Q: The target is a NifU family protein from Actinomycetota: MSGRRQPDIESVVSALHPFSSGLEADGYTLQVGLADGEGLCVEIVAGPEACEDCLIPKEMFTQMIVSTLDSKGLAFERVTLVYPNDRN

The starting antibody Fv, numbered sequentially along each chain, is: VH: EVKLVESGGGLVKPGGSLKLSCAASGFNIDYYFMSWIRQTPEKRLEWVATILPDGSFQYYPDSVKGRFTISKDNARNTLYLQMSSLRSGDTALYYCTRKPILRPGFDVWGQGTTVTVSS VL: DVLMTQTPLSLPVSLGDQASISCRSSQSLLDSDGNTYLEWYLQKPGQSPKLLIYKASKRASGVPDRFSGSGSGTDFTLKISRVEAEDLGVYYCFQGRHLKPTFGSGTKLEIK

Modelled complex:
Amino acid sequence: MSGRRQPDIESVVSALHPFSSGLEADGYTLQVGLADGEGLCVEIVAGPEACEDCLIPKEMFTQMIVSTLDSKGLAFERVTLVYPNDRN
Amino acid sequence: EVKLVESGGGLVKPGGSLKLSCAASGFNIDYYFMSWIRQTPEKRLEWVATILPDGSFQYYPDSVKGRFTISKDNARNTLYLQMSSLRSGDTALYYCTRKPILRPGFDVWGQGTTVTVSS
Amino acid sequence: DVLMTQTPLSLPVSLGDQASISCRSSQSLLDSDGNTYLEWYLQKPGQSPKLLIYKASKRASGVPDRFSGSGSGTDFTLKISRVEAEDLGVYYCFQGRHLKPTFGSGTKLEIK
């Protein structure tokens, strides 16, 4: 990894807390992990009480996540957002 | 009770400046997208500005970009719109609105504050 | 920016009539998650806009079943099966699919 270090997961979780707090009210959990190629994966996990129709456009939410991370110096070269329905 | 109250509207000459305020009560603005939406005398609705829950990013349509600035004060639970270089086309009723992160729609609107730009 | 075109701009009706309002977007409102992010709002006189329909066809809480939305992609329709006096006002389509949200020009539903 020449010339660059990735932010740690704990810093990312802390930076995304406003989103994770808002998601929790609707029965969703936000999870983060590192992806191949030094990217970030953000997964939205539907809990048992998740609101069936409570989702916004993925592209829009992805841009908002990226903007939040950039503002806190936690930039990644790639951020992938995974919705619960993506696995169908 | 969830409530938004706008203030700071008035009559202003072209090229002038004005700062609108929106006091929120009954909820924490840090957990929502906060926006300004205006309604023109012709009854058109126009989105004007949005600020992200953590305040890190703001975005605008081209019609106001560079002239308007959305901001907020988390300690006072208050949203602002700083307007400059005002034009007659900016005459409108300005609504403060709340948008949940995941739920559809702007679910809370204030009563609006009127801005009139005339020579 | 995504242009939202509504027709008609004014729709005079008698109470009990069917009403149909069209909205066309300059870009697709379909997302990769399979949803179409088109909304309809009603603004009654002296009130702020209220959400009627989201995701093109889903009624918001408390909205009577005489309201129905349809369409996909770029062409959308709101239908009212039997117009009542409380339905009068200005209807707006709205897209929230793209980062910069936009409203249609509005359709005034009014008595003949």

A: Every structure and binding outcome here comes from computation rather than experiment.

Q: What do VH Y31E, I101T and R103H do?

A: They are predicted to diminish binding. Originally, VH Tyr31 meets target Pro18 and Ser21, VH Ile101 meets target Phe19 and Phe61, and VH Arg103 forms a salt bridge with target Asp26. The variant cannot be placed reliably, so lost packing and charge pairing are only plausible causes.

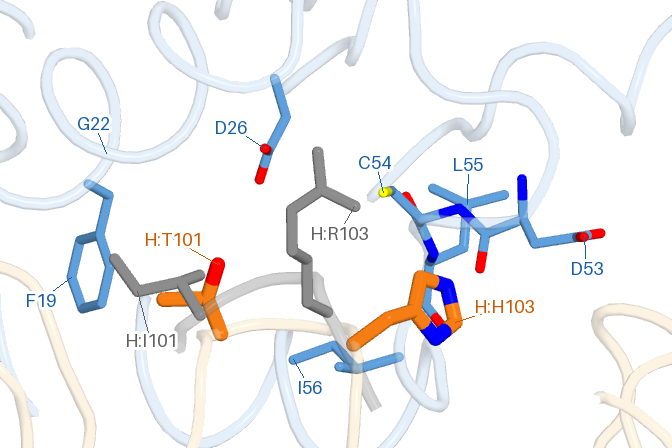
VH I101T and R103H, overlaid on the earlier pose near Phe19 and Asp26, with old side chains gray, new ones orange and target residues blue. Dashes in these pictures mark polar contacts in a single prediction; the description keeps to bonds found in a majority of the models.

Q: What about VL Y37L and R97N?

A: The modelled interaction gets much weaker. The replacements remove a ring lying against target Ile56 and Pro57 and a charge paired with target Glu59. Either could matter, but the new pose is uncertain.

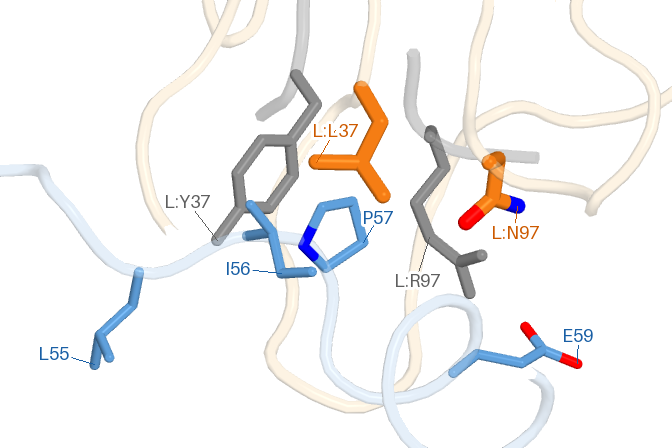
VL Y37L and R97N beside target Ile56, Pro57 and Glu59.

Q: And VL L99V?

A: Predicted binding is about unchanged, so the start remains the running best. Leucine grazes target Met60, Gln63 and Met64, and the shorter valine still brushes the first two, suggesting little is lost.

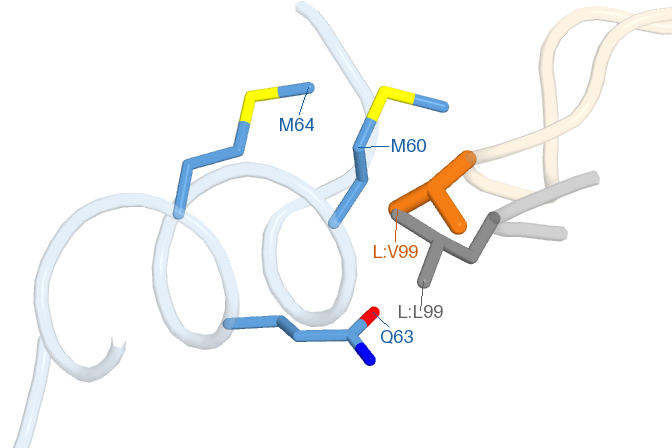
VL L99V near target Met60, Gln63 and Met64.

Q: How does VH S56T with VL H98F fare?

A: The pair is predicted to boost binding and becomes the running best. VH Thr56 gives up serine's hydrogen bond to target Thr68, while VL Phe98, like histidine, only skims target Met60. These contacts don't explain the gain, though packing shifts elsewhere, with VH Ile101 reaching target Leu23.

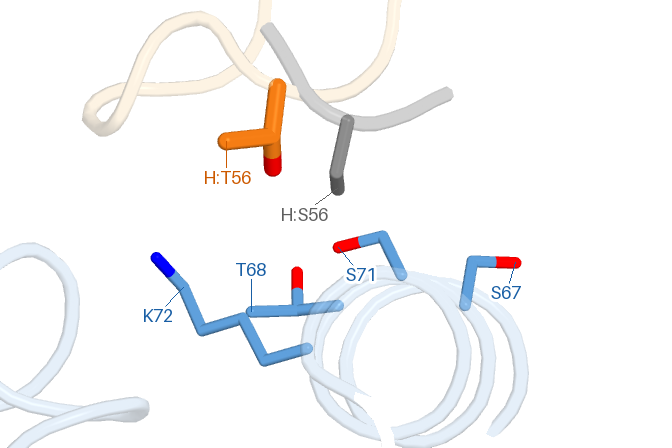
VH S56T near target Thr68 and Ser71.

Q: What happens on adding VH D54L and VL D31Y?

A: Predicted binding falls sharply. VH Asp54 rests against target Pro18, and VL Asp31 against target Pro57. Bulkier, uncharged side chains may fit poorly there, but no dependable pose confirms this.

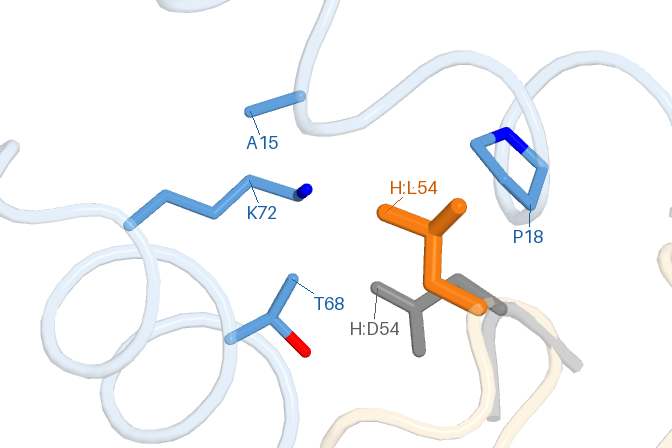
VH D54L near target Pro18 and Thr68.

Q: And VH Y59L with VL D31R and Y37I?

A: The modelled interaction gets far weaker. In the running best, VH Tyr59 contacts target Met64, and VL Tyr37 hydrogen-bonds to the backbone of target Ile56. Losing these tyrosines might outweigh any attraction between the new arginine and target Glu59, although the variant's placement is unresolved.

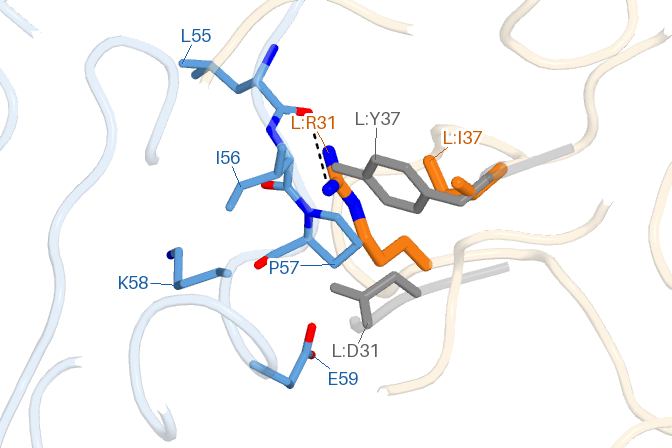
VL D31R and Y37I near target Ile56, Pro57 and Glu59.

Q: What comes of VH Y31L and VL D31I?

A: They are predicted to diminish binding. VH Leu31 still meets target Ser21 and Gly22, and VL Ile31 keeps contact with target Pro57 while removing a negative charge near target Glu59. The contacts leave the decline unexplained.

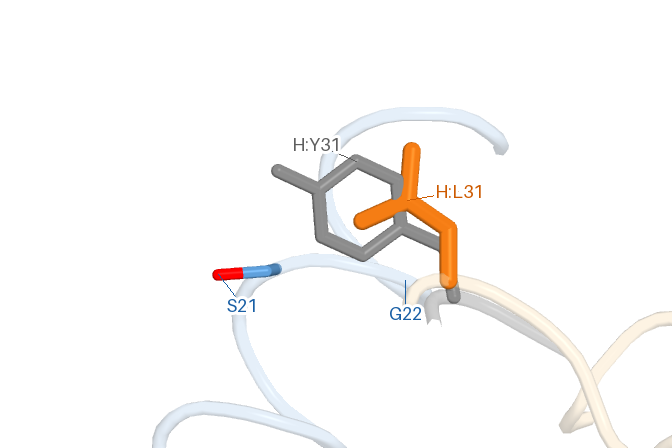
VH Y31L beside target Ser21 and Gly22.

Q: How about VH Y31D, T56I and I101V?

A: The modelled interaction weakens. VH Ile56 reaches target Lys72, but VH Asp31 finds no stable partner, and VH Val101 loses isoleucine's packing against target Phe19, Leu23 and Phe61. Poorer coverage of that hydrophobic patch may contribute.

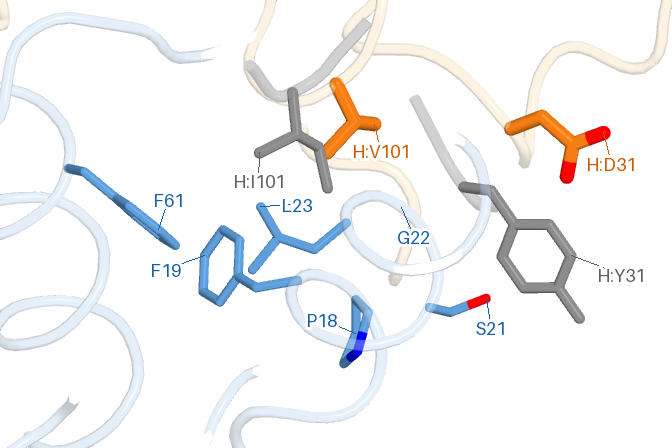
VH I101V and Y31D near target Phe19, Ser21, Leu23 and Phe61.

Q: What do VL R97Y and F98Y do?

A: Binding is predicted to diminish. VL Tyr97 settles against target Pro57, which arginine only brushes, while VL Tyr98 loses a faint contact with target Met60. These small shifts offer no clear cause.

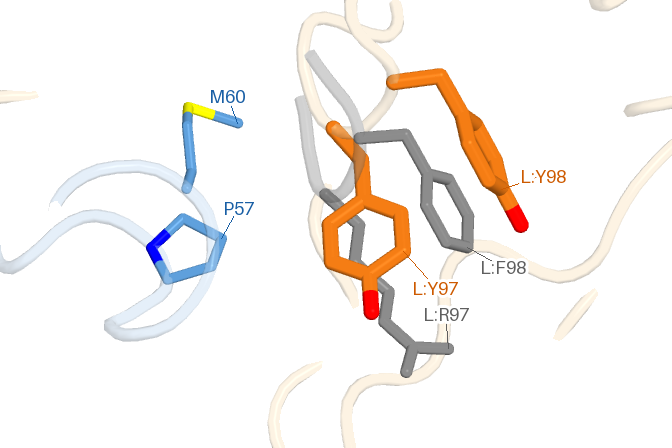
VL R97Y and F98Y near target Pro57 and Met60.

Q: And VH F57Q alone?

A: The modelled interaction gets stronger, and the replacement is carried forward. Both side chains lie against target Ser67, so the contacts don't reveal why. A flexible side chain may fit this helix surface better than a rigid ring.

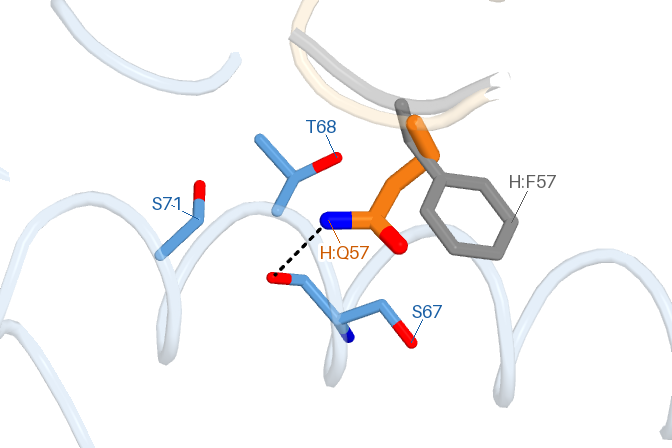
VH F57Q near target Ser67, Thr68 and Ser71.

Q: What about VH I101V with VL D31W and L99N?

A: This design is predicted to diminish binding greatly. VL Trp31 spreads across target Pro57, Glu59 and Met60, but VL Asn99 loses leucine's contacts with target Met60 and Met64. VH Val101 trades target Gly22 and Leu23 for Phe61. A polar side chain may suit the methionines poorly, though its effect isn't isolated.

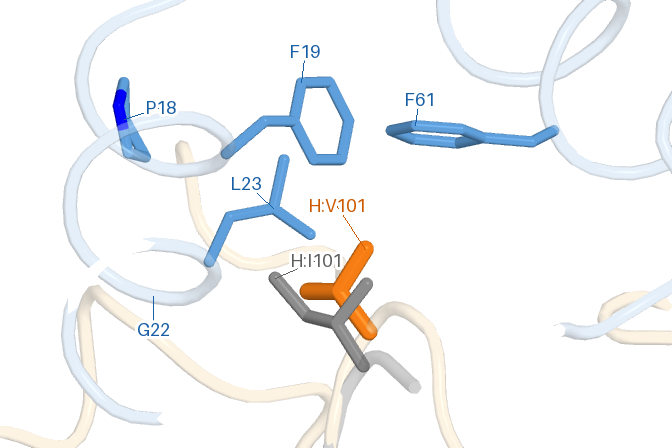
VH I101V near target Phe19, Leu23 and Phe61.

Q: How do VH F33Y and P53I fare with VL Y54W?

A: The modelled interaction becomes much weaker. Beforehand, VH Phe33 contacts target Met64, VH Pro53 meets target Pro18 and Phe19, and VL Tyr54 touches target Asp53. Each replacement adds bulk, so crowding is possible, but there is no trustworthy pose to check.

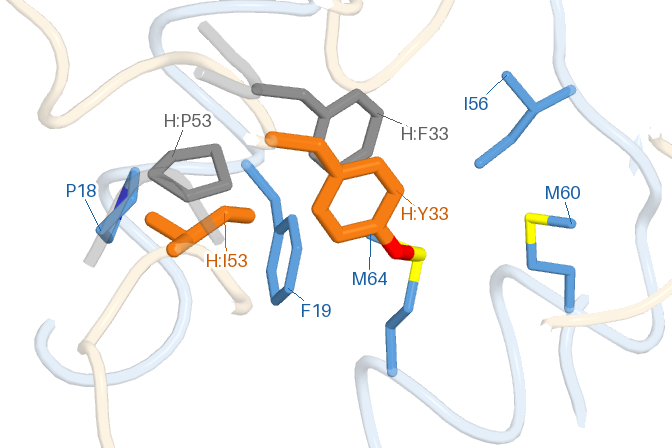
VH P53I and F33Y near target Pro18, Phe19 and Met64.

Q: And VH T56I with VL L99F?

A: Together they are predicted to boost binding, and both join the running best. VH Ile56 turns a glancing contact with target Ser71 into packing. VL Phe99 keeps target Met60 and Met64 and adds Gln63, while VH Gln57 gains a hydrogen bond to the backbone of target Met64. Fuller coverage of this helix probably helps.

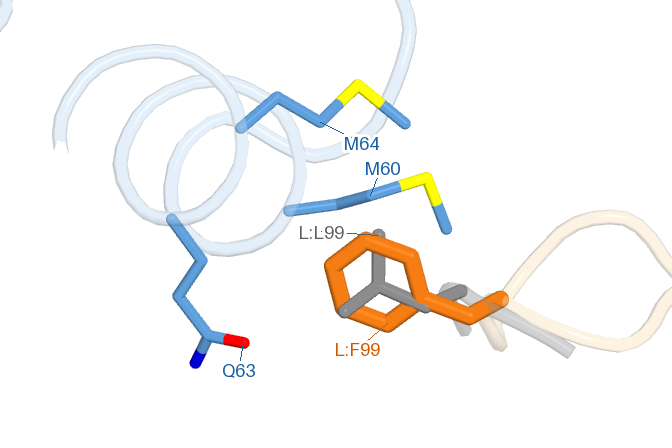
VL L99F beside target Met60, Gln63 and Met64.

Q: What follows from VH L52S and P104D with VL R97Y?

A: Predicted binding drops steeply. VH Ser52 loses contact with target Met64, VH Asp104 swaps proline's packing on target Cys54 for a backbone hydrogen bond, and VL Tyr97 meets target Pro57. Removing proline may loosen CDR-H3, and the added acid may be unwelcome near target Asp53.

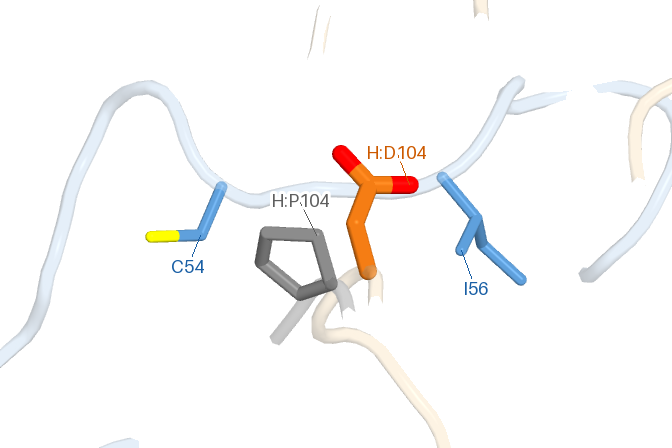
VH P104D near target Cys54 and Ile56.

Q: What about VH Y31D and I101P?

A: The modelled interaction gets far weaker. VH Asp31 hydrogen-bonds to target Ser21 but lacks tyrosine's reach to His17 and Pro18. VH Pro101 loses target Phe19 and Phe61. One polar bond apparently cannot offset the lost packing, and proline may also distort the loop.

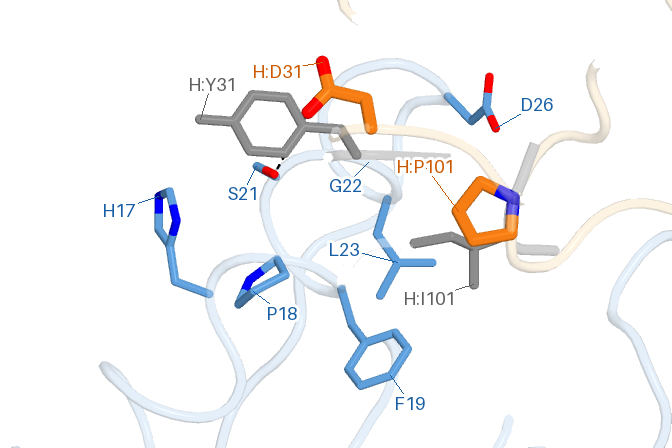
VH I101P and Y31D near target Pro18, Phe19 and Ser21.

Q: And VH L52V, Q57L and L102S?

A: They are predicted to boost binding, giving a new running best. VH Ser102 gives up much of leucine's hydrophobic packing but stays against target Tyr28 and hydrogen-bonds to target Asp26. VH Leu57 keeps target Met64 and Ser67 without glutamine's hydrogen bonds. VH Val52 withdraws from target Met64, which VH Pro53 now touches. The new hydrogen bond may help, but no replacement can be credited alone.

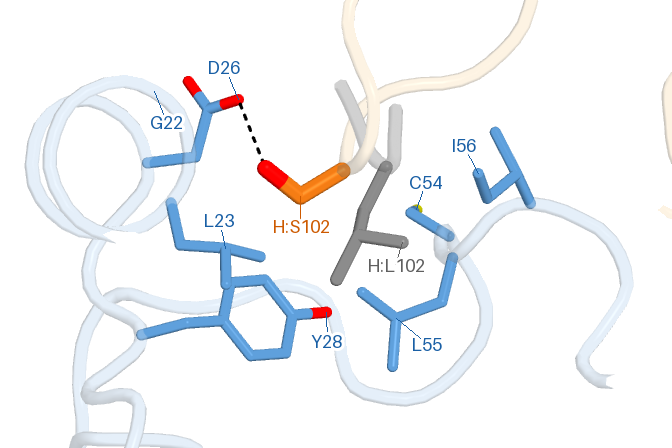
VH L102S near target Leu23, Asp26 and Tyr28.

Q: Which design is best overall?

A: The one carrying VH L52V, S56I, F57L and L102S with VL H98F and L99F, whose modelled interaction is far stronger than the start's: VH: EVKLVESGGGLVKPGGSLKLSCAASGFNIDYYFMSWIRQTPEKRLEWVATIVPDGILQYYPDSVKGRFTISKDNARNTLYLQMSSLRSGDTALYYCTRKPISRPGFDVWGQGTTVTVSS VL: DVLMTQTPLSLPVSLGDQASISCRSSQSLLDSDGNTYLEWYLQKPGQSPKLLIYKASKRASGVPDRFSGSGSGTDFTLKISRVEAEDLGVYYCFQGRFFKPTFGSGTKLEIK

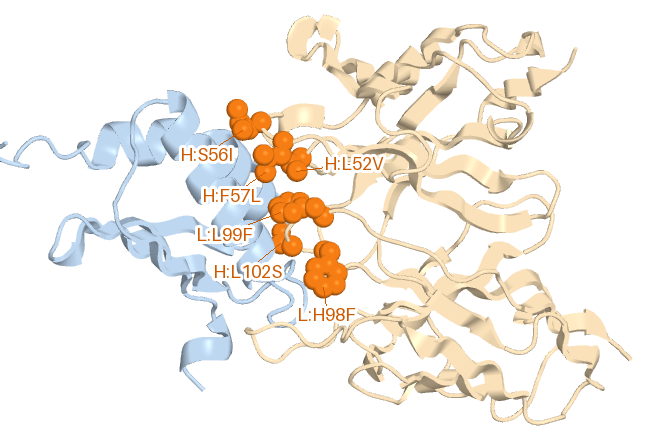
The final complex, with the target pale blue, the binder pale orange and side chains differing from the start as orange spheres.

Q: What does this target want from a binder?

A: The predictions favor hydrophobic side chains along the target helix from Met60 to Ser71, supplied by VH Phe33, Ile56 and Leu57 and VL Phe99. They also favor VH Ile101 against target Phe19 and Phe61, VH Tyr31 against target Pro18, and VL Tyr37 against target Ile56 and Pro57. The target's acids suit polar or positive partners: VH Ser102 and Arg103 for target Asp26, and VL Lys58 for target Asp53.

The predictions disfavor shrinking VH Ile101 or replacing VH Tyr31, VH Pro104, VL Asp31, VL Tyr37 or VL Arg97. Those warnings all come from combined replacements, so each position's share remains uncertain.